User: Which surface does this minibinder cover on its target, a DUF3168 domain-containing protein from Sphingomonas carotinifaciens?

Target: MSAREAVGRGVLAALQGMAGCPVFDAAPARARVPFGVVSEPVLLPWPASGVEGWEARVTLVLSDEGERPVRLRTLAAAAEGVALPSVIEGWRVAGWRLVRSRMVRGSAGRWTATLEWVARVFRAEG

Starting binder: SIAAFIKKGLKKAAKKLEGEDDDVWDPHDNSPLFDILFKVIKELDSDDDEESKKAKLALANAFFDLMVASKSLSDFIKALQ

Structure prediction before any mutation:
Amino acid sequence: MSAREAVGRGVLAALQGMAGCPVFDAAPARARVPFGVVSEPVLLPWPASGVEGWEARVTLVLSDEGERPVRLRTLAAAAEGVALPSVIEGWRVAGWRLVRSRMVRGSAGRWTATLEWVARVFRAEG
Amino acid sequence: SIAAFIKKGLKKAAKKLEGEDDDVWDPHDNSPLFDILFKVIKELDSDDDEESKKAKLALANAFFDLMVASKSLSDFIKALQ
Repeated sequence: MSAREAVGRGVLAALQGMAGCPVFDAAPARARVPFGVVSEPVLLPWPASGVEGWEARVTLVLSDEGERPVRLRTLAAAAEGVALPSVIEGWRVAGWRLVRSRMVRGSAGRWTATLEWVARVFRAEG
Repeated sequence: SIAAFIKKGLKKAAKKLEGEDDDVWDPHDNSPLFDILFKVIKELDSDDDEESKKAKLALANAFFDLMVASKSLSDFIKALQ
């Protein structure tokens, strides 16, 4: 399994287990708030000669509504604390760090929280 | 031999880690530890033949296994030696 697939599945599963709302891997045509959408991982080589490693950036966007974002703050806090297993589908997780968390007020009582992580993984078997 | 490469690599990594702050040990983010390991690998062997690749991966796996088994930076450094 590729690093892209392994990280994508592992992060999706972890977020679905922790977020307290439905989390999708693609924007739904129609969904009731609250919900989350996790991005396809963006990969860069994480080099060490002879070891296949990747740095993967993952973004979660949580959507909610209301006059005040009380529920969204709770959902964002839960997502910020999510952990990954040490191994995902033959890839060893050498890093997992939250690098950004921001909340933005939209129109008509809409709110979004955007969380970004960086994962570092290497293939356990050559 | 691969065993000799692993032993040398782990010992060199332990030496570098002895100079690090305790906050390099983060149970949720092992990136700083692996930055050190990959620096060690680059210093030990710049070859890309299949024998060298196998040795480097074996070292990375050994480092990872010891890291997962350790409870603190000091325990980890001791395990590497």

Advisor: It covers strands bearing target R92, A94, W96, R97, R120 and F122, and loops bearing target W46, V51 and S86, using its second and third helices and a loop. All structures and binding effects here are a model's presumably reasonable guesses, not measurements.

User: What happens if the binder gets D29Y, N30S, K56R and F64Q?

Advisor: On the target, D29 contacts W96 and R97, N30 bonds to A94, K56 grazes residues 49–51, and F64 rests against S86, R92 and F122. The predicted effect is strongly negative. No reliable pose emerges, and no single mutation can be blamed.

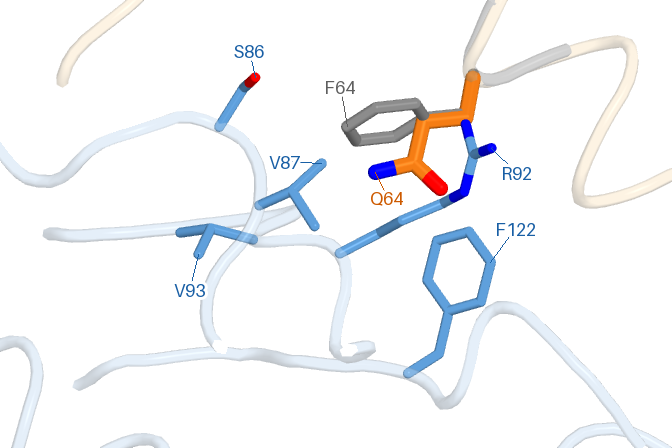
F64Q near target S86, R92 and F122, with the old side chain gray, the new orange and target residues blue. The close-ups each come from a single predicted structure, whose polar contacts are dashed; a bond that most other predictions lack is treated as absent in the text.

User: What about S31L alone?

Advisor: S31, in helix 2, shares a backbone hydrogen bond with target A94. Leucine is predicted to be very damaging. The binder's placement becomes uncertain, perhaps because the bulk keeps the backbones apart.

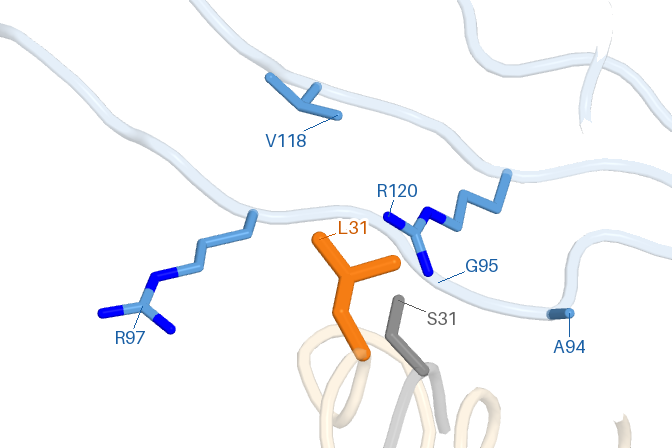
S31L near target A94, R97 and R120.

User: And F38L?

Advisor: F38, also in helix 2, lies against target W46 and V51. This mutant is computed to be highly unfavorable, with no dependable pose. Leucine is hydrophobic too, but may lack the reach and flat face that suit the tryptophan.

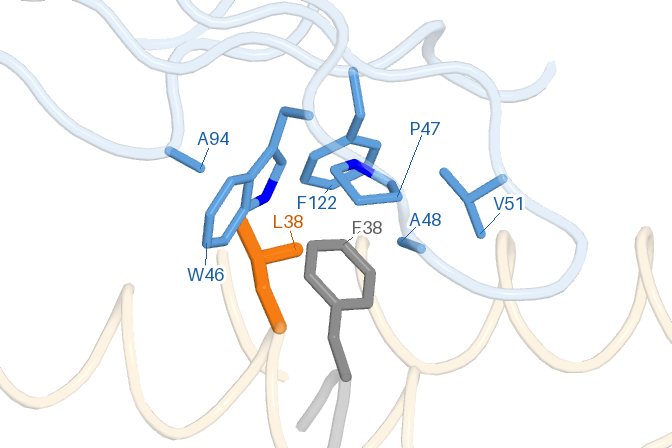
F38L near target W46 and V51.

User: How do N30E, F34Y, F38Y and K56I fare together?

Advisor: N30 bonds to target A94, both phenylalanines touch target W46, and K56 brushes target S49. The set is expected to reduce affinity greatly. No convincing complex forms; burying two hydroxyls could be part of the cost.

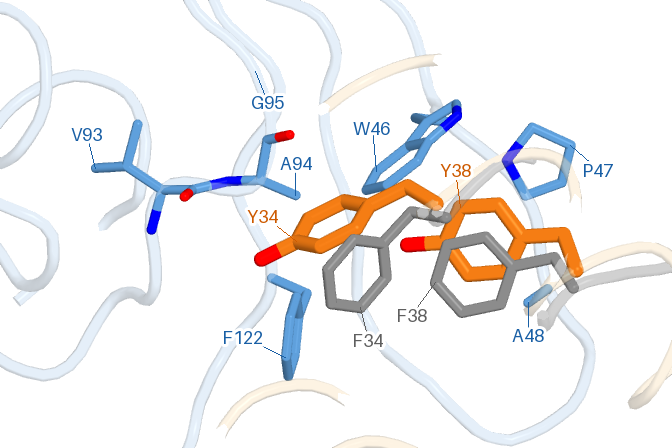
F38Y and F34Y near target W46, A94 and F122.

User: What does S31D do?

Advisor: It replaces the serine bonded to target A94, and the predicted effect is negative. Aspartate forms a salt bridge with target R97 and touches target R120, but these apparently fail to repay the lost backbone bond.

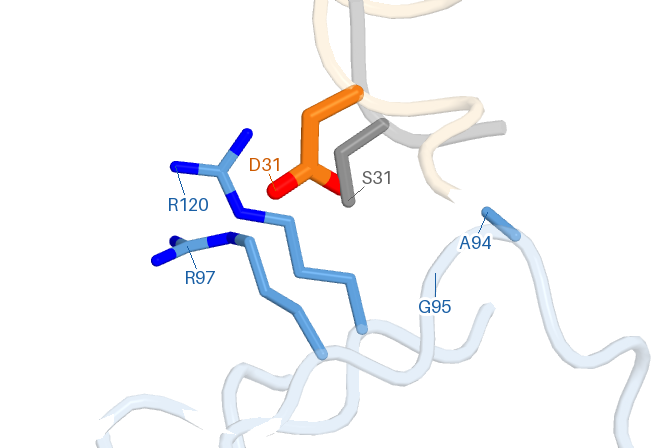
S31D near target A94, R97 and R120.

User: And F64H?

Advisor: F64, in helix 3, touches target S86, R92 and F122. Histidine is predicted to be advantageous, making this the best design so far. It keeps those contacts and adds hydrogen bonds to target R92 and the backbone of target V93. A polar ring seems to suit this partly polar site.

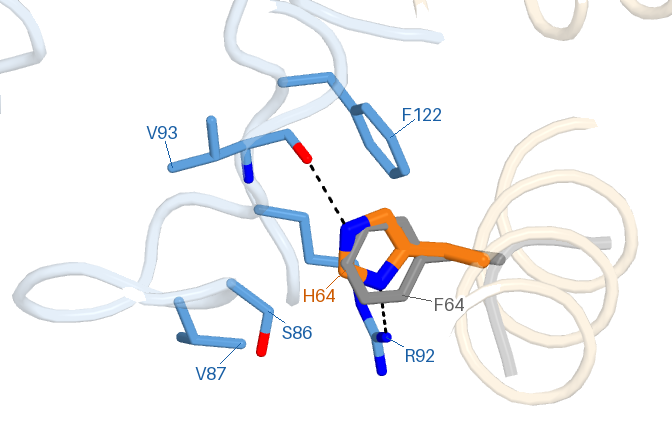
F64H near target S86, R92, V93 and F122.

User: On that background, what about S31N, F38Y, A60D and H64K?

Advisor: S31 bonds to target A94, F38 meets target W46, and A60 and H64 touch target F122. The combination is computed to be very unfavorable. It has no trustworthy pose, possibly because two new charges border a hydrophobic patch.

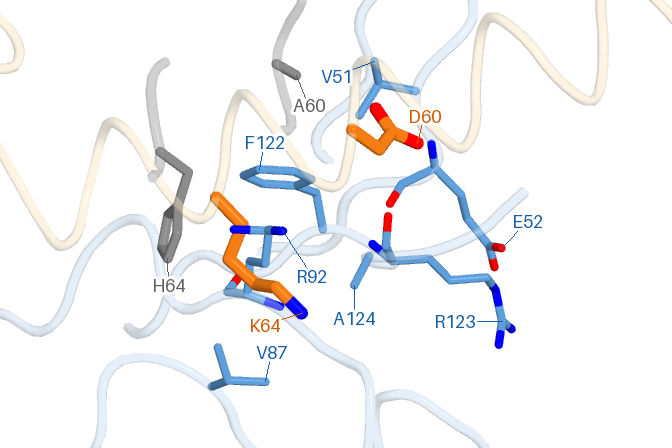
H64K and A60D near target V51, R92 and F122.

User: What about the loop mutations V24I, D26N, H28Q and S46P?

Advisor: H28 grazes target W96, while the others have no consistent partner. The predicted effect is positive, so all four join H64 in the best design so far. Q28 makes a backbone hydrogen bond with target W96, P46 skims target S49, and D29 loses its contacts with target W96. Better backbone pairing may help, though no mutation is tested separately.

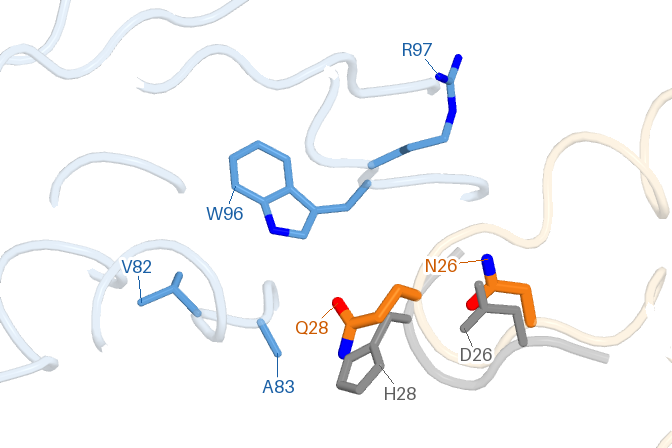
H28Q and D26N near target W96 and R97.

User: How about adding D29E, F34R, K53L and V68S?

Advisor: On the target, D29 pairs with R97, F34 covers W46, A94 and F122, K53 touches G50, and V68 touches S86. This mutant is predicted to be severely damaging and cannot be placed reliably. Arginine in the hydrophobic center is one plausible cause.

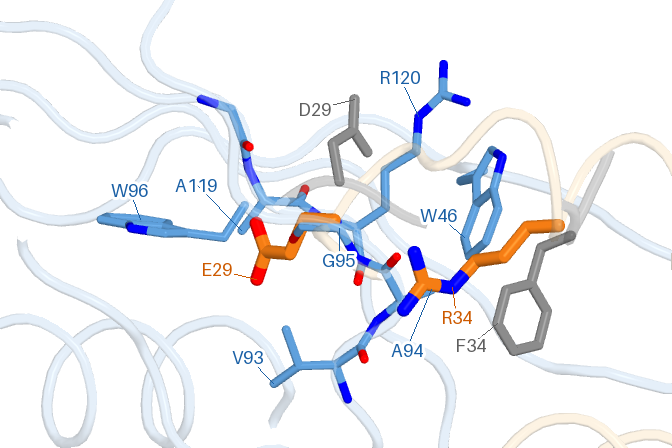
F34R and D29E near target W46, A94 and W96.

User: What if position 64 reverts, with H64F?

Advisor: H64 both packs and hydrogen-bonds around target R92 and V93. Reverting is expected to reduce affinity. Phenylalanine still fills the site but makes neither bond, supporting the idea that those bonds matter.

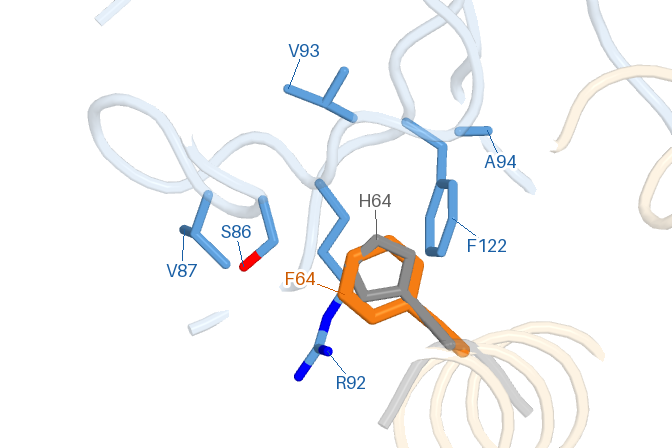
H64F near target R92, V93 and F122.

User: And S31A, F34W, L57Y and D65E?

Advisor: S31 and F34 meet target A94, L57 touches target E125, and D65 pairs with target R92. The outcome is computed to be strongly unfavorable. W34 adds a bond to target A94, Y57 adds one to target E52, and E65 keeps the salt bridge. However, binder positions 28, 30 and 31 lose their backbone-to-backbone bonds, and D35 loses its salt bridge with target R120. The larger side chains may push the binder off the strand.

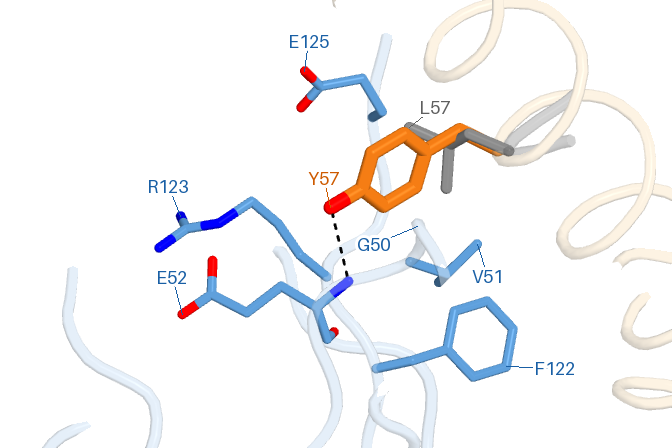
L57Y near target V51, E52, R123 and E125.

User: What does S72N do?

Advisor: S72 sits in a loop with no lasting target contact. The predicted effect is negative. Asparagine has no partner either, and F38 gains contact with target P47, so the contacts do not explain this result.

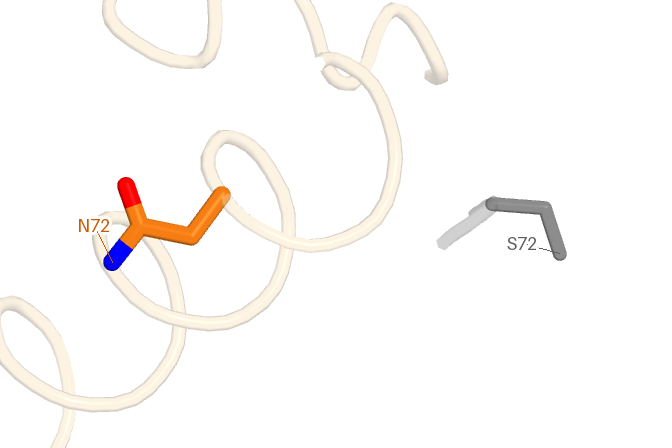
S72N, with no target residue close enough to draw.

User: What about S31Y, F34I, N61L and D65P?

Advisor: S31 and F34 contact target A94, while N61 and D65 hold target R92. A large reduction in affinity is expected. The pose is unresolved; removing both polar partners and putting proline in a helix could each contribute.

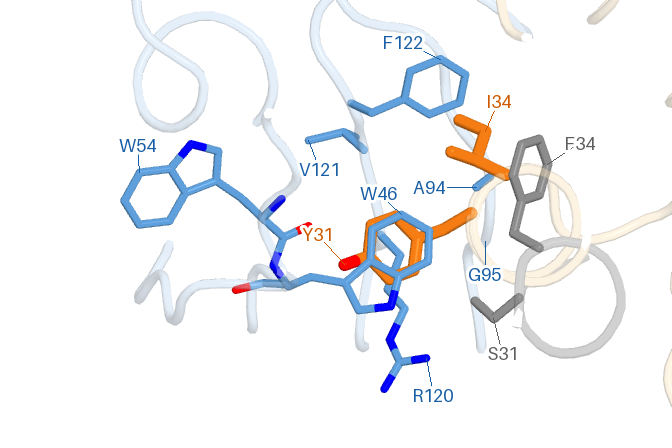
F34I and S31Y near target W46, A94 and F122.

User: And H64D?

Advisor: The histidine lies against target S86, R92 and F122. Aspartate is predicted to be highly damaging, leaving no credible pose. Although its charge complements arginine, it is probably too short and polar to replace the ring.

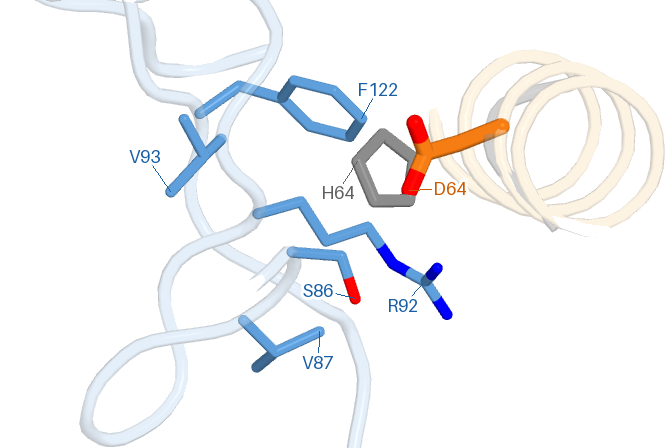
H64D near target S86, R92 and F122.

User: How do D29E, K56R, N61D and V68I fare?

Advisor: The original residues contact target R97, S49, R92 and S86, respectively. Together the mutations are computed to be very unfavorable. The binder adopts a different pose in which none of the four has a stable contact, so even conservative changes can combine to upset the modelled fit.

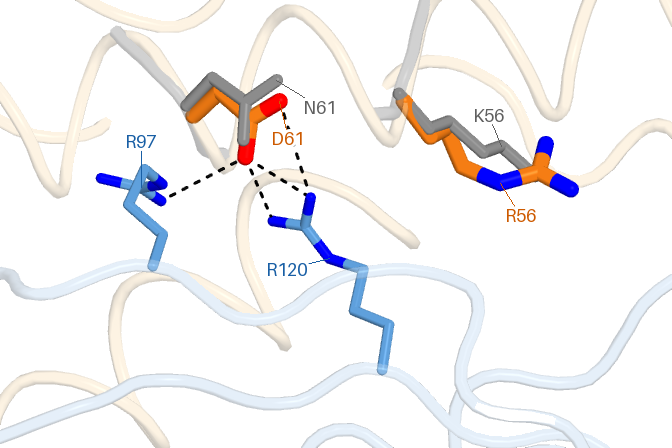
N61D and K56R, shown with target R97 and R120.

User: What about H64Q?

Advisor: H64 bonds to target R92 and V93 while touching target S86 and F122. Here the predicted effect is strongly negative. Glutamine keeps both bonds but loses the latter two contacts, suggesting that the site needs ring packing as well.

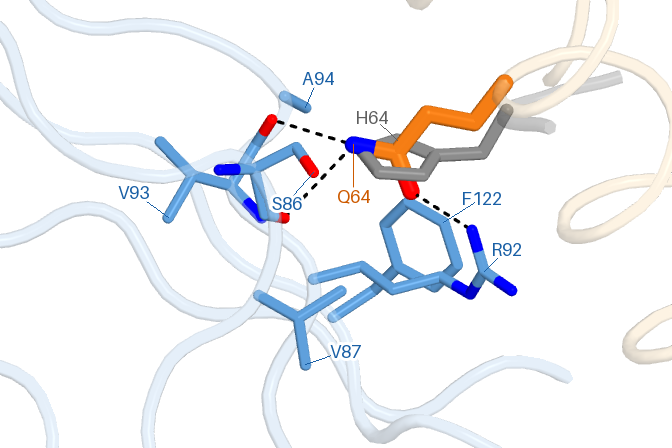
H64Q near target S86, R92, V93 and F122.

User: And F38L, A58Y, A60E and N61D?

Advisor: F38 touches target W46, A48 and V51, A60 meets target F122, N61 bonds to target R92, and A58 has no regular partner. This mutant is expected to reduce affinity sharply, with no clear pose. F38L might suffice, given its earlier result alone.

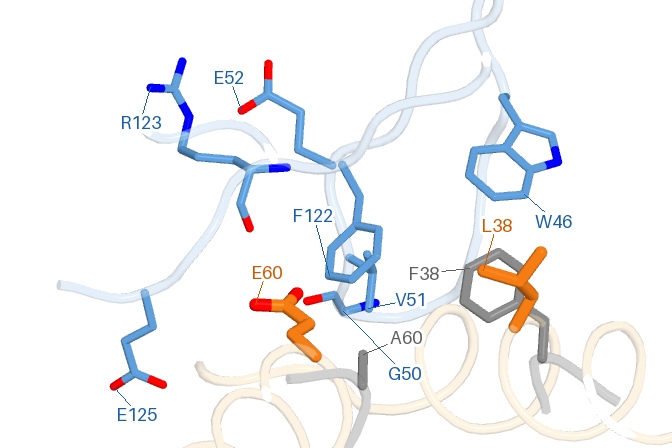
F38L and A60E near target W46, V51 and F122.

User: What does D65S do?

Advisor: D65, in helix 3, forms a salt bridge with target R92. Serine is predicted to be very damaging. No reliable pose remains, which suggests that this charge pair anchors the helix.

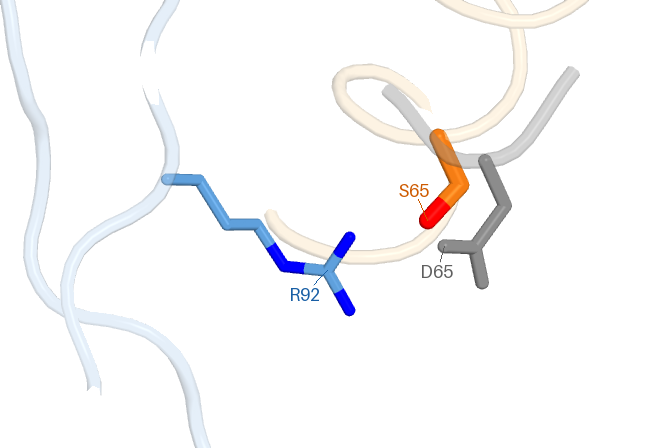
D65S near target R92.

User: And A60I?

Advisor: A60, in helix 3, rests on target F122. Isoleucine is computed to be unfavorable. It also reaches target V51, but D35 loses its salt bridge with target R120, perhaps because the extra bulk shifts the binder.

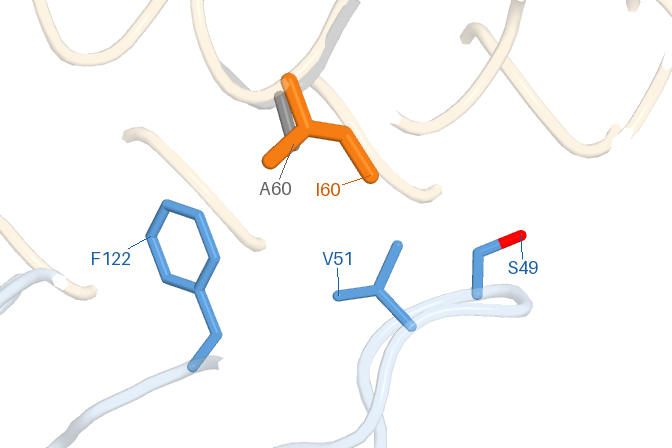
A60I near target S49, V51 and F122.

User: Which design is best overall, and what does this target want?

Advisor: The best carries V24I, D26N, H28Q, S46P and F64H. Together they are expected to enhance affinity greatly over the start, and the interface is confidently predicted.

Final binder: SIAAFIKKGLKKAAKKLEGEDDDIWNPQDNSPLFDILFKVIKELDPDDDEESKKAKLALANAFHDLMVASKSLSDFIKALQ

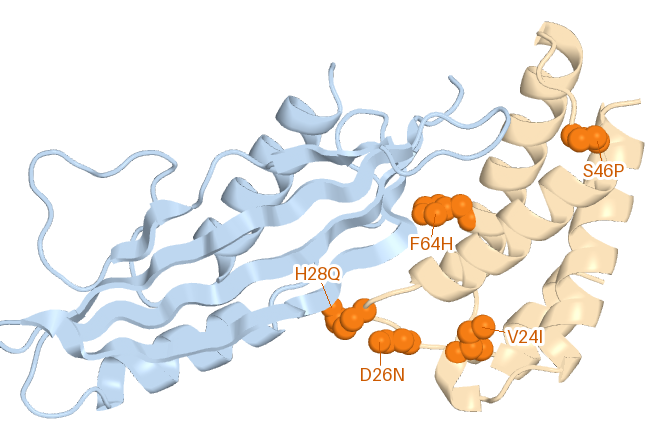
The final complex, with the target pale blue, the binder pale orange and mutated side chains as orange spheres.

The predictions favor a hydrophobic center, with binder F34 and F38 against target W46 and a small A60 against target F122, though F34 is never changed alone. Along the target strand, they favor backbone bonds from binder positions 28, 30 and 31 to target W96 and A94, with serine at 31. Binder D29, D35 and D65 supply negative charges for target R97, R120 and R92, respectively. Binder N61 also bonds to target R92, as does histidine at binder position 64, which combines ring packing with hydrogen bonding.

On the binder, the predictions disfavor extra bulk at 31 or 60, losing the ring at 38 or 64, and removing the charge at 65.